Side-chain recognition between a minibinder and a DUF5071 protein

The starting design is a helical minibinder of 90 residues, set against a DUF5071 domain-containing protein from Corynebacterium. The structures and binding effects described here, however plausible, are computed predictions and not measurements.

Target sequence: MIFPDITEVQECFRAGDDAKLLDVFQRFISSDEWPTKCYEWGEENAEEYSAFIQHIVPLLPPSTPMEVVLILCEDYLLELVYLPNSIDIGVKVLVDFWNRKRAVEDESMVRMLSAFLMHPDGEHVVETIQRATGGLTEQLGIN

Starting design: SDEEFKKRFKILFRKLSRIDDTLEKLQKENPDKAEYIQGLRPYVGKKVYQYSKRYSKYMKEKDEEALYDLFDEMEELIEEMLEIIEELKQ

Predicted structure:
């Protein structure tokens, strides 16, 4: 089976065709190489990759494994967390998955919360998530 | 410097994240050990969360001694977990 390359994902994103983008992306993440290619995209063009994450993450189906979201955002959260929109995207995704689907692994949520704490405003971000989720850290047992 | 502390914490954080990825894989591959691993993953996750809180605090306070102690604690957990992972593969 031939999987789409990162350039096809980039082209769909730049063209603004959301339906095609989702289809291509779902096939792209079935390959073994997709995390590395996303990392390389973020290294080469951090601003475009940030825009891509902000665009695609809200479009992902609710059934999307949190691991996909974590891989998409890992370098973003660890390297690019200071970008103006990074916190809003992460909060929105985490709150959406938590409130709609309890099937997300607790450990993935803990990892994402932990990454937010590295941001200078991280405690405020976690407090915002707490209010939106009704006490996520208590429910995860991490305070 | 702040950039050196940030880089160090990121490296250790990533190592602990890879440890959880490995534990998840082992959990799926070894049903006879799955309950043990299920208890181990939340323990590691809670530690990582508390390390991140301490990192944020010590960076704001400019407490370099506390940051070095934190990094030592993170390295100790990583070493312990790698030993446990090796035992689980037997």

The binder presents two helices to the target. On helix 1, Phe9 and Phe13 meet target Met118, with Phe13 also reaching Leu78, Arg111, Ser114 and Ala115. Binder Lys10 and Arg14 pair with target Glu79 and Asp75, and binder Asp20 and Asp21 with target Arg111. On helix 2, Tyr49, Ser52 and Lys53 gather around target Leu117. Each mutant is made from, and compared with, the best design so far, called the template. All mutations are in the binder.

1. Methionine in place of Arg18, leucine in place of Asp20, lysine in place of Glu24 and valine in place of Gly45: probably a better binder, by prediction. Val45 on helix 2 fills space against target Glu107, Val110 and Arg111, where glycine only grazes Val110. Leu20 trades a salt bridge with target Arg111 for packing, and Lys24 removes an acid from beside target Glu67 and Glu105. Met18 makes no steady contact. Added packing and reduced repulsion may both contribute, and this mutant becomes the template.

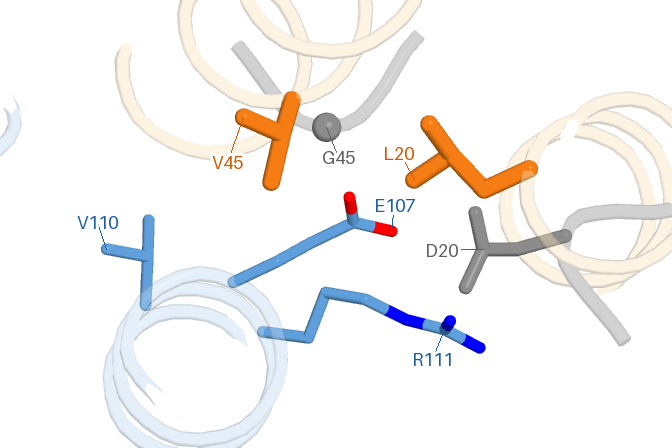
Valine in place of Gly45 and leucine in place of Asp20, with old side chains gray, new ones orange, and target Glu107, Val110 and Arg111 blue. Each close-up shows one of several predicted models, with close polar atoms joined by dashes; a bond that most other predictions lack is treated as absent in the text.

2. With tyrosine in place of Phe13, glutamine in place of Asp21, tyrosine in place of Gly39 and isoleucine in place of Pro42, we expect weaker binding than the template's. Tyr13 gains a hydrogen bond to target Glu74 but leaves Met118. Gln21 forfeits the salt bridge to target Arg111, and Ile42 loses proline's contact with target Ile142. These losses apparently outweigh the gains.

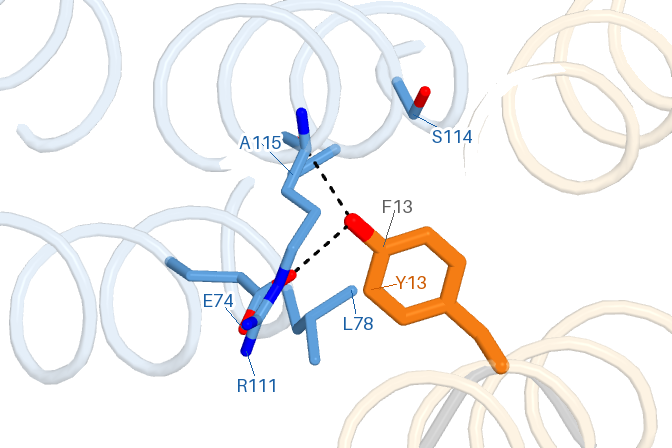
Tyrosine in place of Phe13, superimposed among target Glu74, Leu78, Arg111, Ser114 and Ala115.

3. Glutamate in place of both Gly39 and Pro42, glutamine in place of Lys47 and phenylalanine in place of Tyr55 yield a binder predicted to grip less firmly. Positions 39 and 47 have no lasting partner before or after. The likelier causes are at position 42, which lets go of target Ile142, and position 55, which lets go of target Met118.

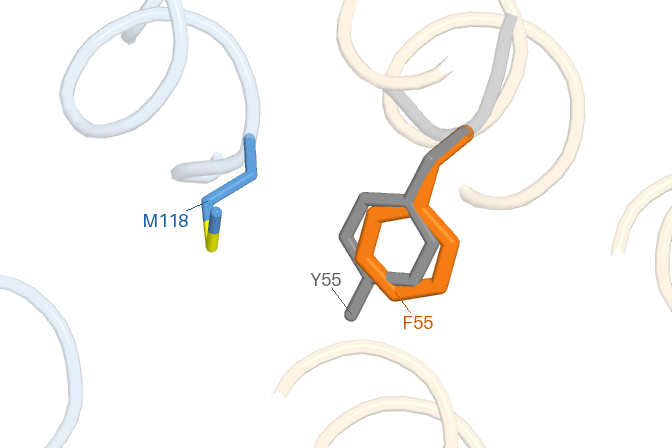
Phenylalanine in place of Tyr55, superimposed near target Met118.

4. With leucine in place of Phe9 and alanine in place of Lys53, the modelled interface is plausibly far less stable. Leu9 still meets target Met118, while the short Ala53 scarcely reaches target Leu117. The binder shifts, and its Phe13 comes away from target Ser114 and Ala115. That displacement may matter more than either local change, though it cannot be assigned to one mutation.

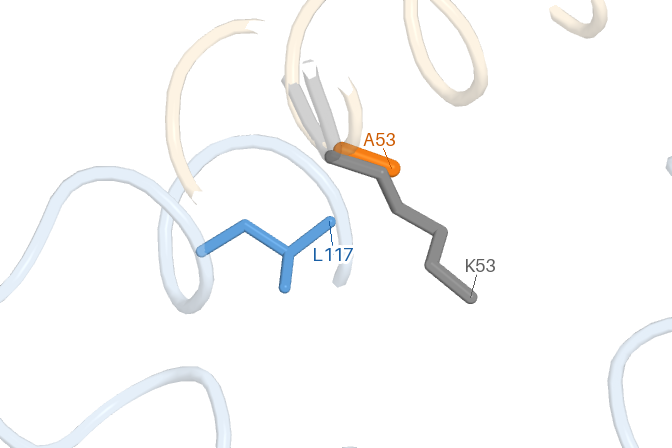
Alanine in place of Lys53, beside target Leu117.

5. Arginine in place of Lys10, tyrosine in place of Phe13, serine in place of Asp21 and aspartate in place of Tyr49: a much worse binder is predicted. No reliable bound arrangement emerges. In the template, binder Tyr49 lies against target Val110, Leu117, Val126 and Thr137 and hydrogen-bonds to Gln130. A short, charged aspartate should suit this largely nonpolar patch poorly, although the other mutations may add to the damage.

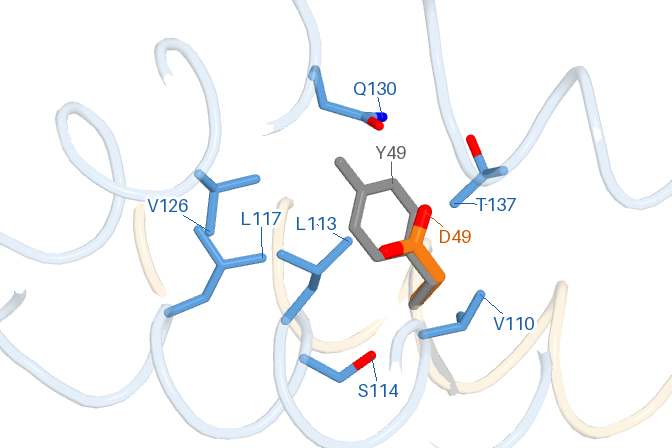
Aspartate in place of Tyr49, laid onto the template's pose near target Val110, Leu117, Val126 and Gln130.

6. For the mutant with proline in place of Phe13, threonine in place of Tyr43, methionine in place of Tyr49 and histidine in place of Lys53, we expect far weaker binding. Its placement on the target is uncertain. It lacks the rings that cover target Ala115 and Met118 from helix 1 and Val110 and Leu117 from helix 2. Proline, having no backbone amide hydrogen, may also distort helix 1.

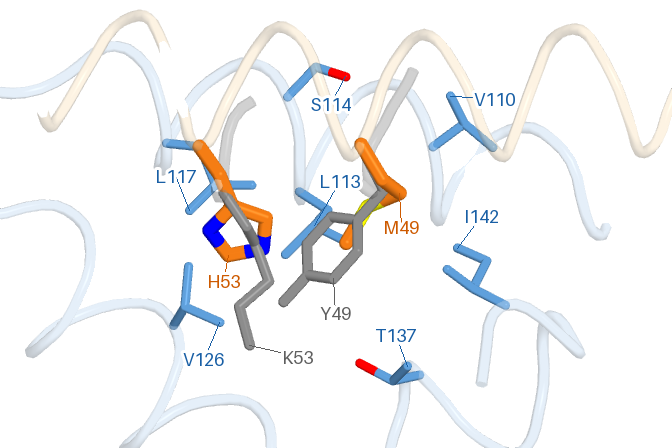
Methionine in place of Tyr49 and histidine in place of Lys53, near target Val110, Leu113 and Leu117.

7. Tyrosine in place of Lys10, serine in place of Val45, glutamate in place of Val48 and valine in place of Ser56 give a looser predicted grip. Tyr10 adds packing against target Leu77 and Leu78, and Val56 against target Leu117 and Glu123. However, Ser45 surrenders most of valine's contact, and Glu48 brings a like charge near target Glu74. Lost packing and new repulsion seem to prevail.

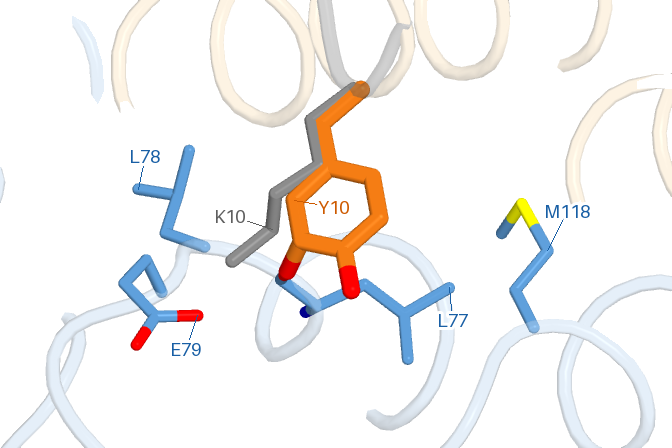
Tyrosine in place of Lys10, superimposed beside target Leu77, Leu78, Glu79 and Met118.

8. With isoleucine in place of Phe13 and phenylalanine in place of Tyr49, the computed interface is plausibly less stable. Ile13 keeps target Met118 but no longer covers Ser114 and Ala115. Phe49 stays on the nonpolar patch, yet has no hydroxyl to offer target Gln130. Even conservative exchanges carry a cost here, whether through the missing ring, the missing hydroxyl or both.

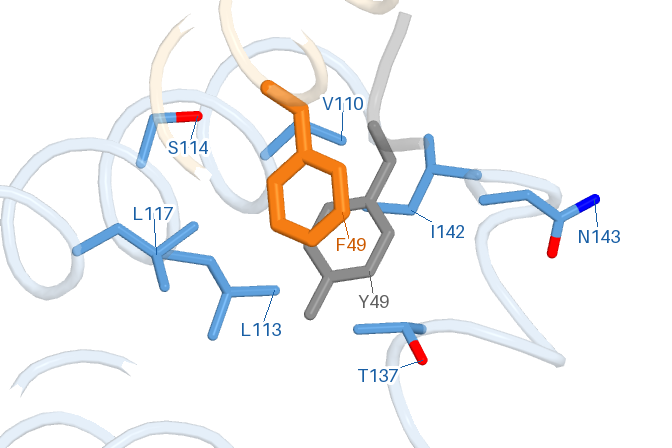
Phenylalanine in place of Tyr49, among target Val110, Leu113, Leu117 and Ile142.

9. Isoleucine in place of Lys10 and alanine in place of Pro42: probably a worse binder, as modelled. The branched Ile10 only brushes target Met118, against which the longer lysine rests. Ala42 loses target Ile142, and binder Val45 parts from target Arg111. A nonpolar side chain presumably helps only if it reaches its partner.

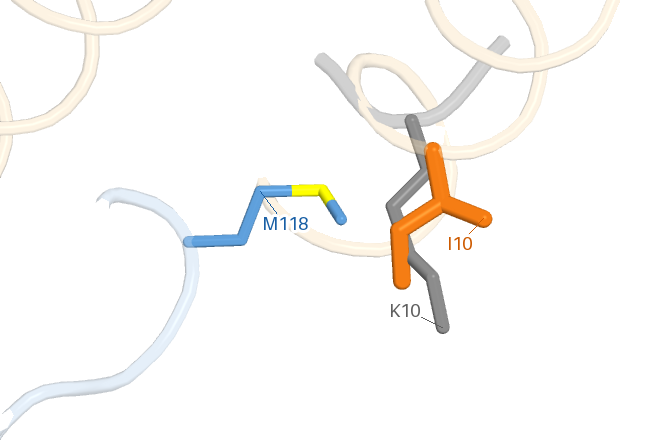
Isoleucine in place of Lys10, beside target Met118.

10. With phenylalanine in place of Lys10, glutamate in place of Ser17, tyrosine in place of Leu20 and asparagine in place of Gly39, we expect binding on par with the template's. Phe10 adds contact with target Tyr82, Glu17 forms a salt bridge to target Arg111, and Tyr20 hydrogen-bonds to target Glu107. These additions bring no evident benefit, perhaps because polar groups must shed water to pair. The template is kept.

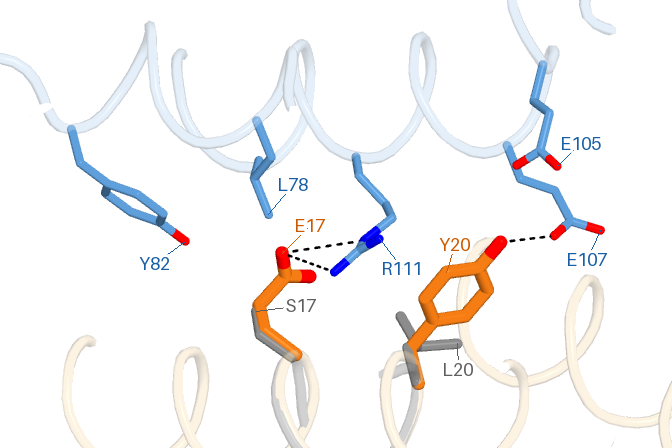
Tyrosine in place of Leu20 and glutamate in place of Ser17, superimposed near target Glu105, Glu107 and Arg111.

11. Histidine in place of Leu20, tryptophan in place of Pro42, isoleucine in place of Tyr43 and glutamine in place of Tyr49 yield a binder predicted to hold far less firmly. No dependable complex is found. The mutations alter side chains that rest on target Arg111, Ile142 and the Val110–Leu117 patch. As in mutants 5 and 6, a large loss accompanies removal of the ring at binder position 49, though other changes again come with it.

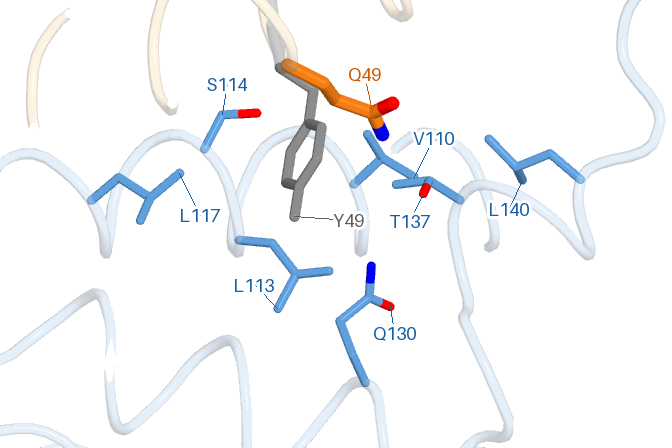
Glutamine in place of Tyr49, laid onto the template's pose near target Val110, Leu113, Leu117 and Gln130.

12. With alanine in place of Phe13, phenylalanine in place of Ser17, isoleucine in place of Arg41 and glutamate in place of Ser56, the interface is predicted to be far less stable. Its geometry is unresolved. Ala13 presumably cannot cover target Ser114, Ala115 and Met118, and Ile41 cannot form a salt bridge with target Glu107. The bulky Phe17 may also crowd target Arg111, while Glu56 may repel target Glu123.

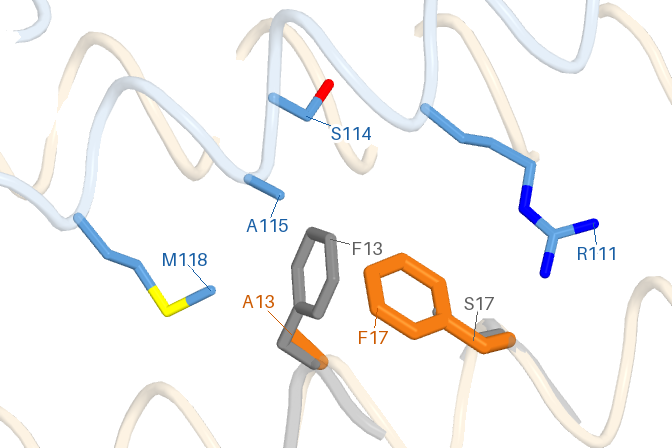
Alanine in place of Phe13 and phenylalanine in place of Ser17, laid onto the template's pose near target Arg111, Ser114, Ala115 and Met118.

13. Aspartate in place of Leu20 and glutamate in place of Lys24: probably a worse binder, by computation. Both restore starting residues, so the loss suggests that this pair contributes to the gain in mutant 1. Asp20 recovers its salt bridge to target Arg111, but Glu24 again lies near target Glu67 and Glu105. The recovered bridge apparently does not repay adding acids beside an acidic surface.

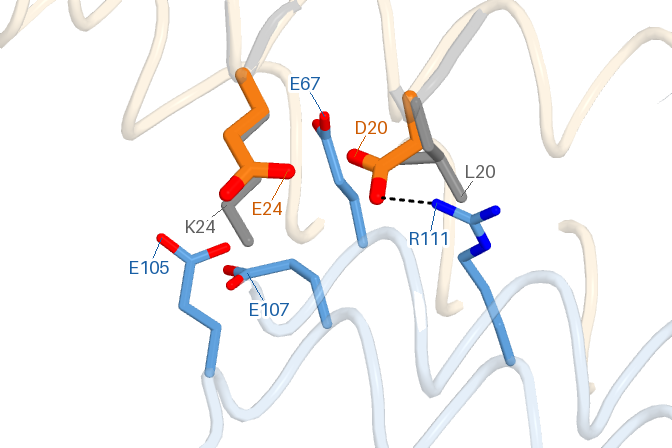
Aspartate in place of Leu20 and glutamate in place of Lys24, superimposed near target Glu67, Glu105, Glu107 and Arg111.

14. For aspartate in place of Leu20, tryptophan in place of Arg41, serine in place of Pro42 and glycine in place of Ala66, the expectation is weaker binding. Trp41 touches target Glu107 without arginine's complementary charge, Ser42 moves from target Ile142 to Glu107, and Asp20 meets target Arg111 without a salt bridge. Gly66 has no steady target contact but could loosen helix 3.

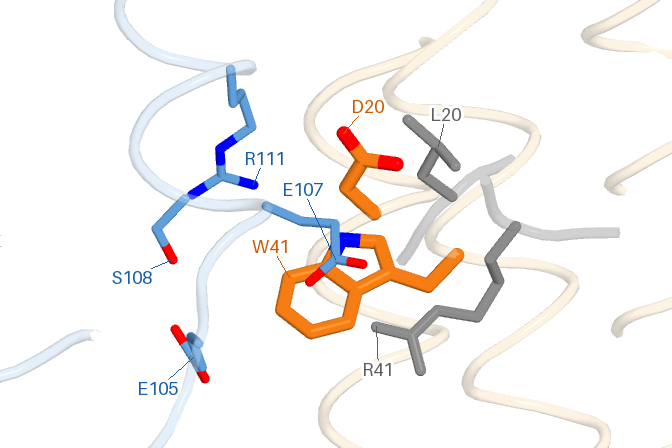
Tryptophan in place of Arg41 and aspartate in place of Leu20, near target Glu105, Glu107, Ser108 and Arg111.

15. Tyrosine in place of Lys6 and isoleucine in place of Tyr55 yield a binder predicted to grip far more firmly. Where lysine only skims target Met118, Tyr6 lies against Tyr82, Met118 and Pro120 and makes a backbone hydrogen bond to Tyr82. Ile55 preserves contact with target Met118, while binder Phe13 exchanges that residue for Glu74. Extending the interface along helix 1 is the likely benefit, although neither mutation is tested alone. Both enter the template.

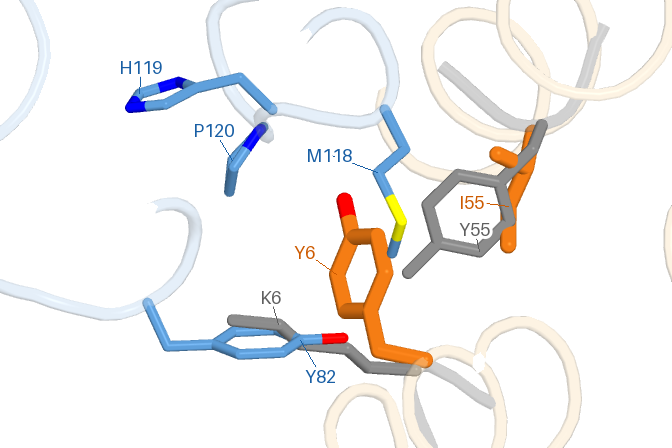
Tyrosine in place of Lys6 and isoleucine in place of Tyr55, superimposed around target Tyr82, Met118, His119 and Pro120.

16. With isoleucine in place of Arg14, tyrosine in place of Arg41 and glutamine in place of both Val48 and Ser56, the modelled interface is plausibly far less stable. Ile14 abandons the salt bridge to target Asp75 and packing on the target's Tyr39, Tyr49 and Leu78. Tyr41 hydrogen-bonds to target Arg111 but forfeits the bridges to Glu105 and Glu107. Gln56 loses serine's hydrogen bonds to the target backbone at His119 and Gly122. The damage is probably shared.

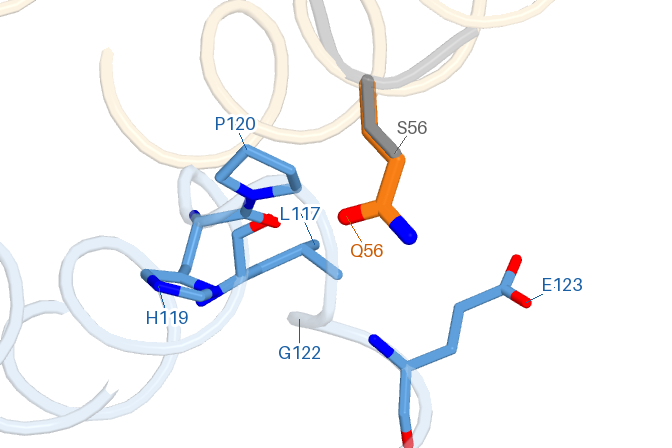
Glutamine in place of Ser56, superimposed near target Leu117, His119, Gly122 and Glu123.

17. Tyrosine in place of Phe9 and glycine in place of Lys53: probably a neutral change in predicted binding. Tyr9 keeps a ring on target Met118. Gly53 gives up most contact with target Leu117 and a hydrogen bond to the Asn143 backbone, so the lysine seems dispensable here. This casts suspicion on Leu9 in mutant 4, although the templates differ. Neither mutation is retained.

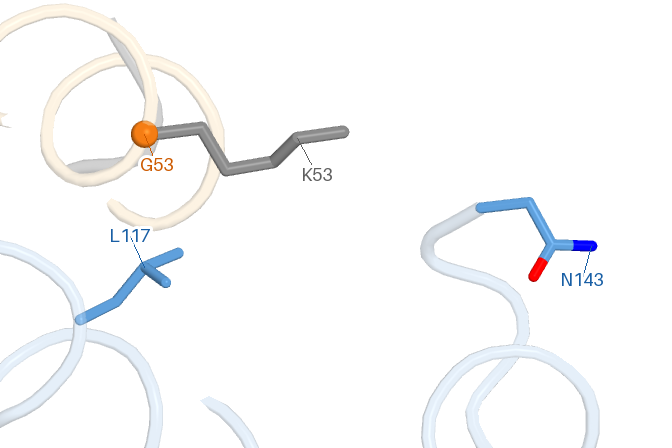
Glycine in place of Lys53, near target Leu117 and Asn143.

18. With tyrosine in place of both Phe9 and Val45, aspartate in place of Ser52 and valine in place of Ser56, we expect far weaker binding. The binder cannot be placed with confidence. Both template serines hydrogen-bond to the target backbone, Ser52 at Ser114 and Ser56 at His119 and Gly122. Aspartate may bury a charge there, valine lacks the hydroxyl, and Tyr45 may be too large for the space beside target Val110.

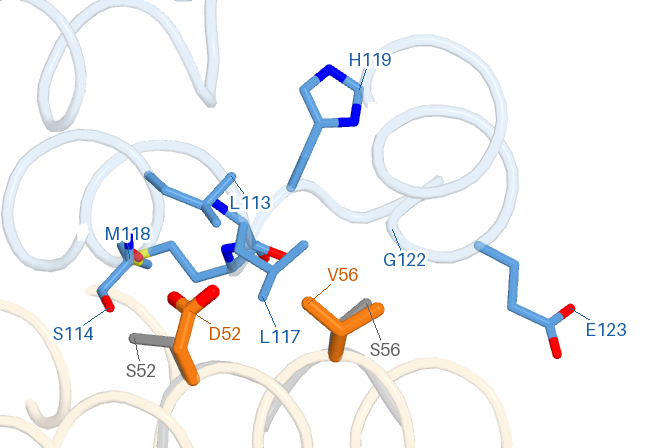
Aspartate in place of Ser52 and valine in place of Ser56, laid onto the template's pose near target Ser114, Leu117, His119 and Gly122.

The best design overall is mutant 15, predicted to bind far better than the start. It carries Tyr6, Met18, Leu20, Lys24, Val45 and Ile55. In this complex, Met18 rests on target Thr36 and Tyr39, and Lys24 pairs with target Glu105.

Final design: SDEEFYKRFKILFRKLSMILDTLKKLQKENPDKAEYIQGLRPYVVKKVYQYSKRISKYMKEKDEEALYDLFDEMEELIEEMLEIIEELKQ

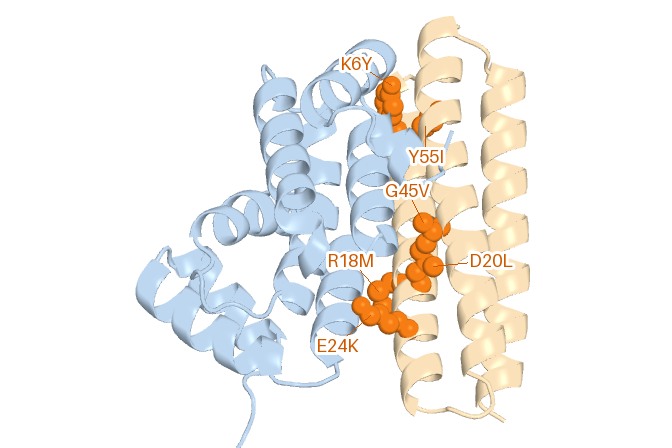
The final complex, with the target pale blue, the binder pale orange and side chains that differ from the start as orange spheres.

The predictions favor a binder that covers the target's helical face from Val110 to Met118. Aromatic rings suit binder positions 6, 9, 13 and 49, with tyrosine at 6 reaching target Tyr82 and Pro120, and tyrosine at 49 lying on Val110 and Leu117. Nonpolar side chains of moderate size suit 20, 45 and 55, proline suits 42, and serines at 52 and 56 fit against the target backbone.

Around this core they favor complementary charge: binder Arg14 facing target Asp75, Lys24 and Arg41 facing target Glu105 and Glu107, and Asp21 facing target Arg111. They disfavor losing the rings at 13 or 49, enlarging the two serines, and placing acids beside the target's glutamates. Because the mutations come in groups, each positional preference remains an inference.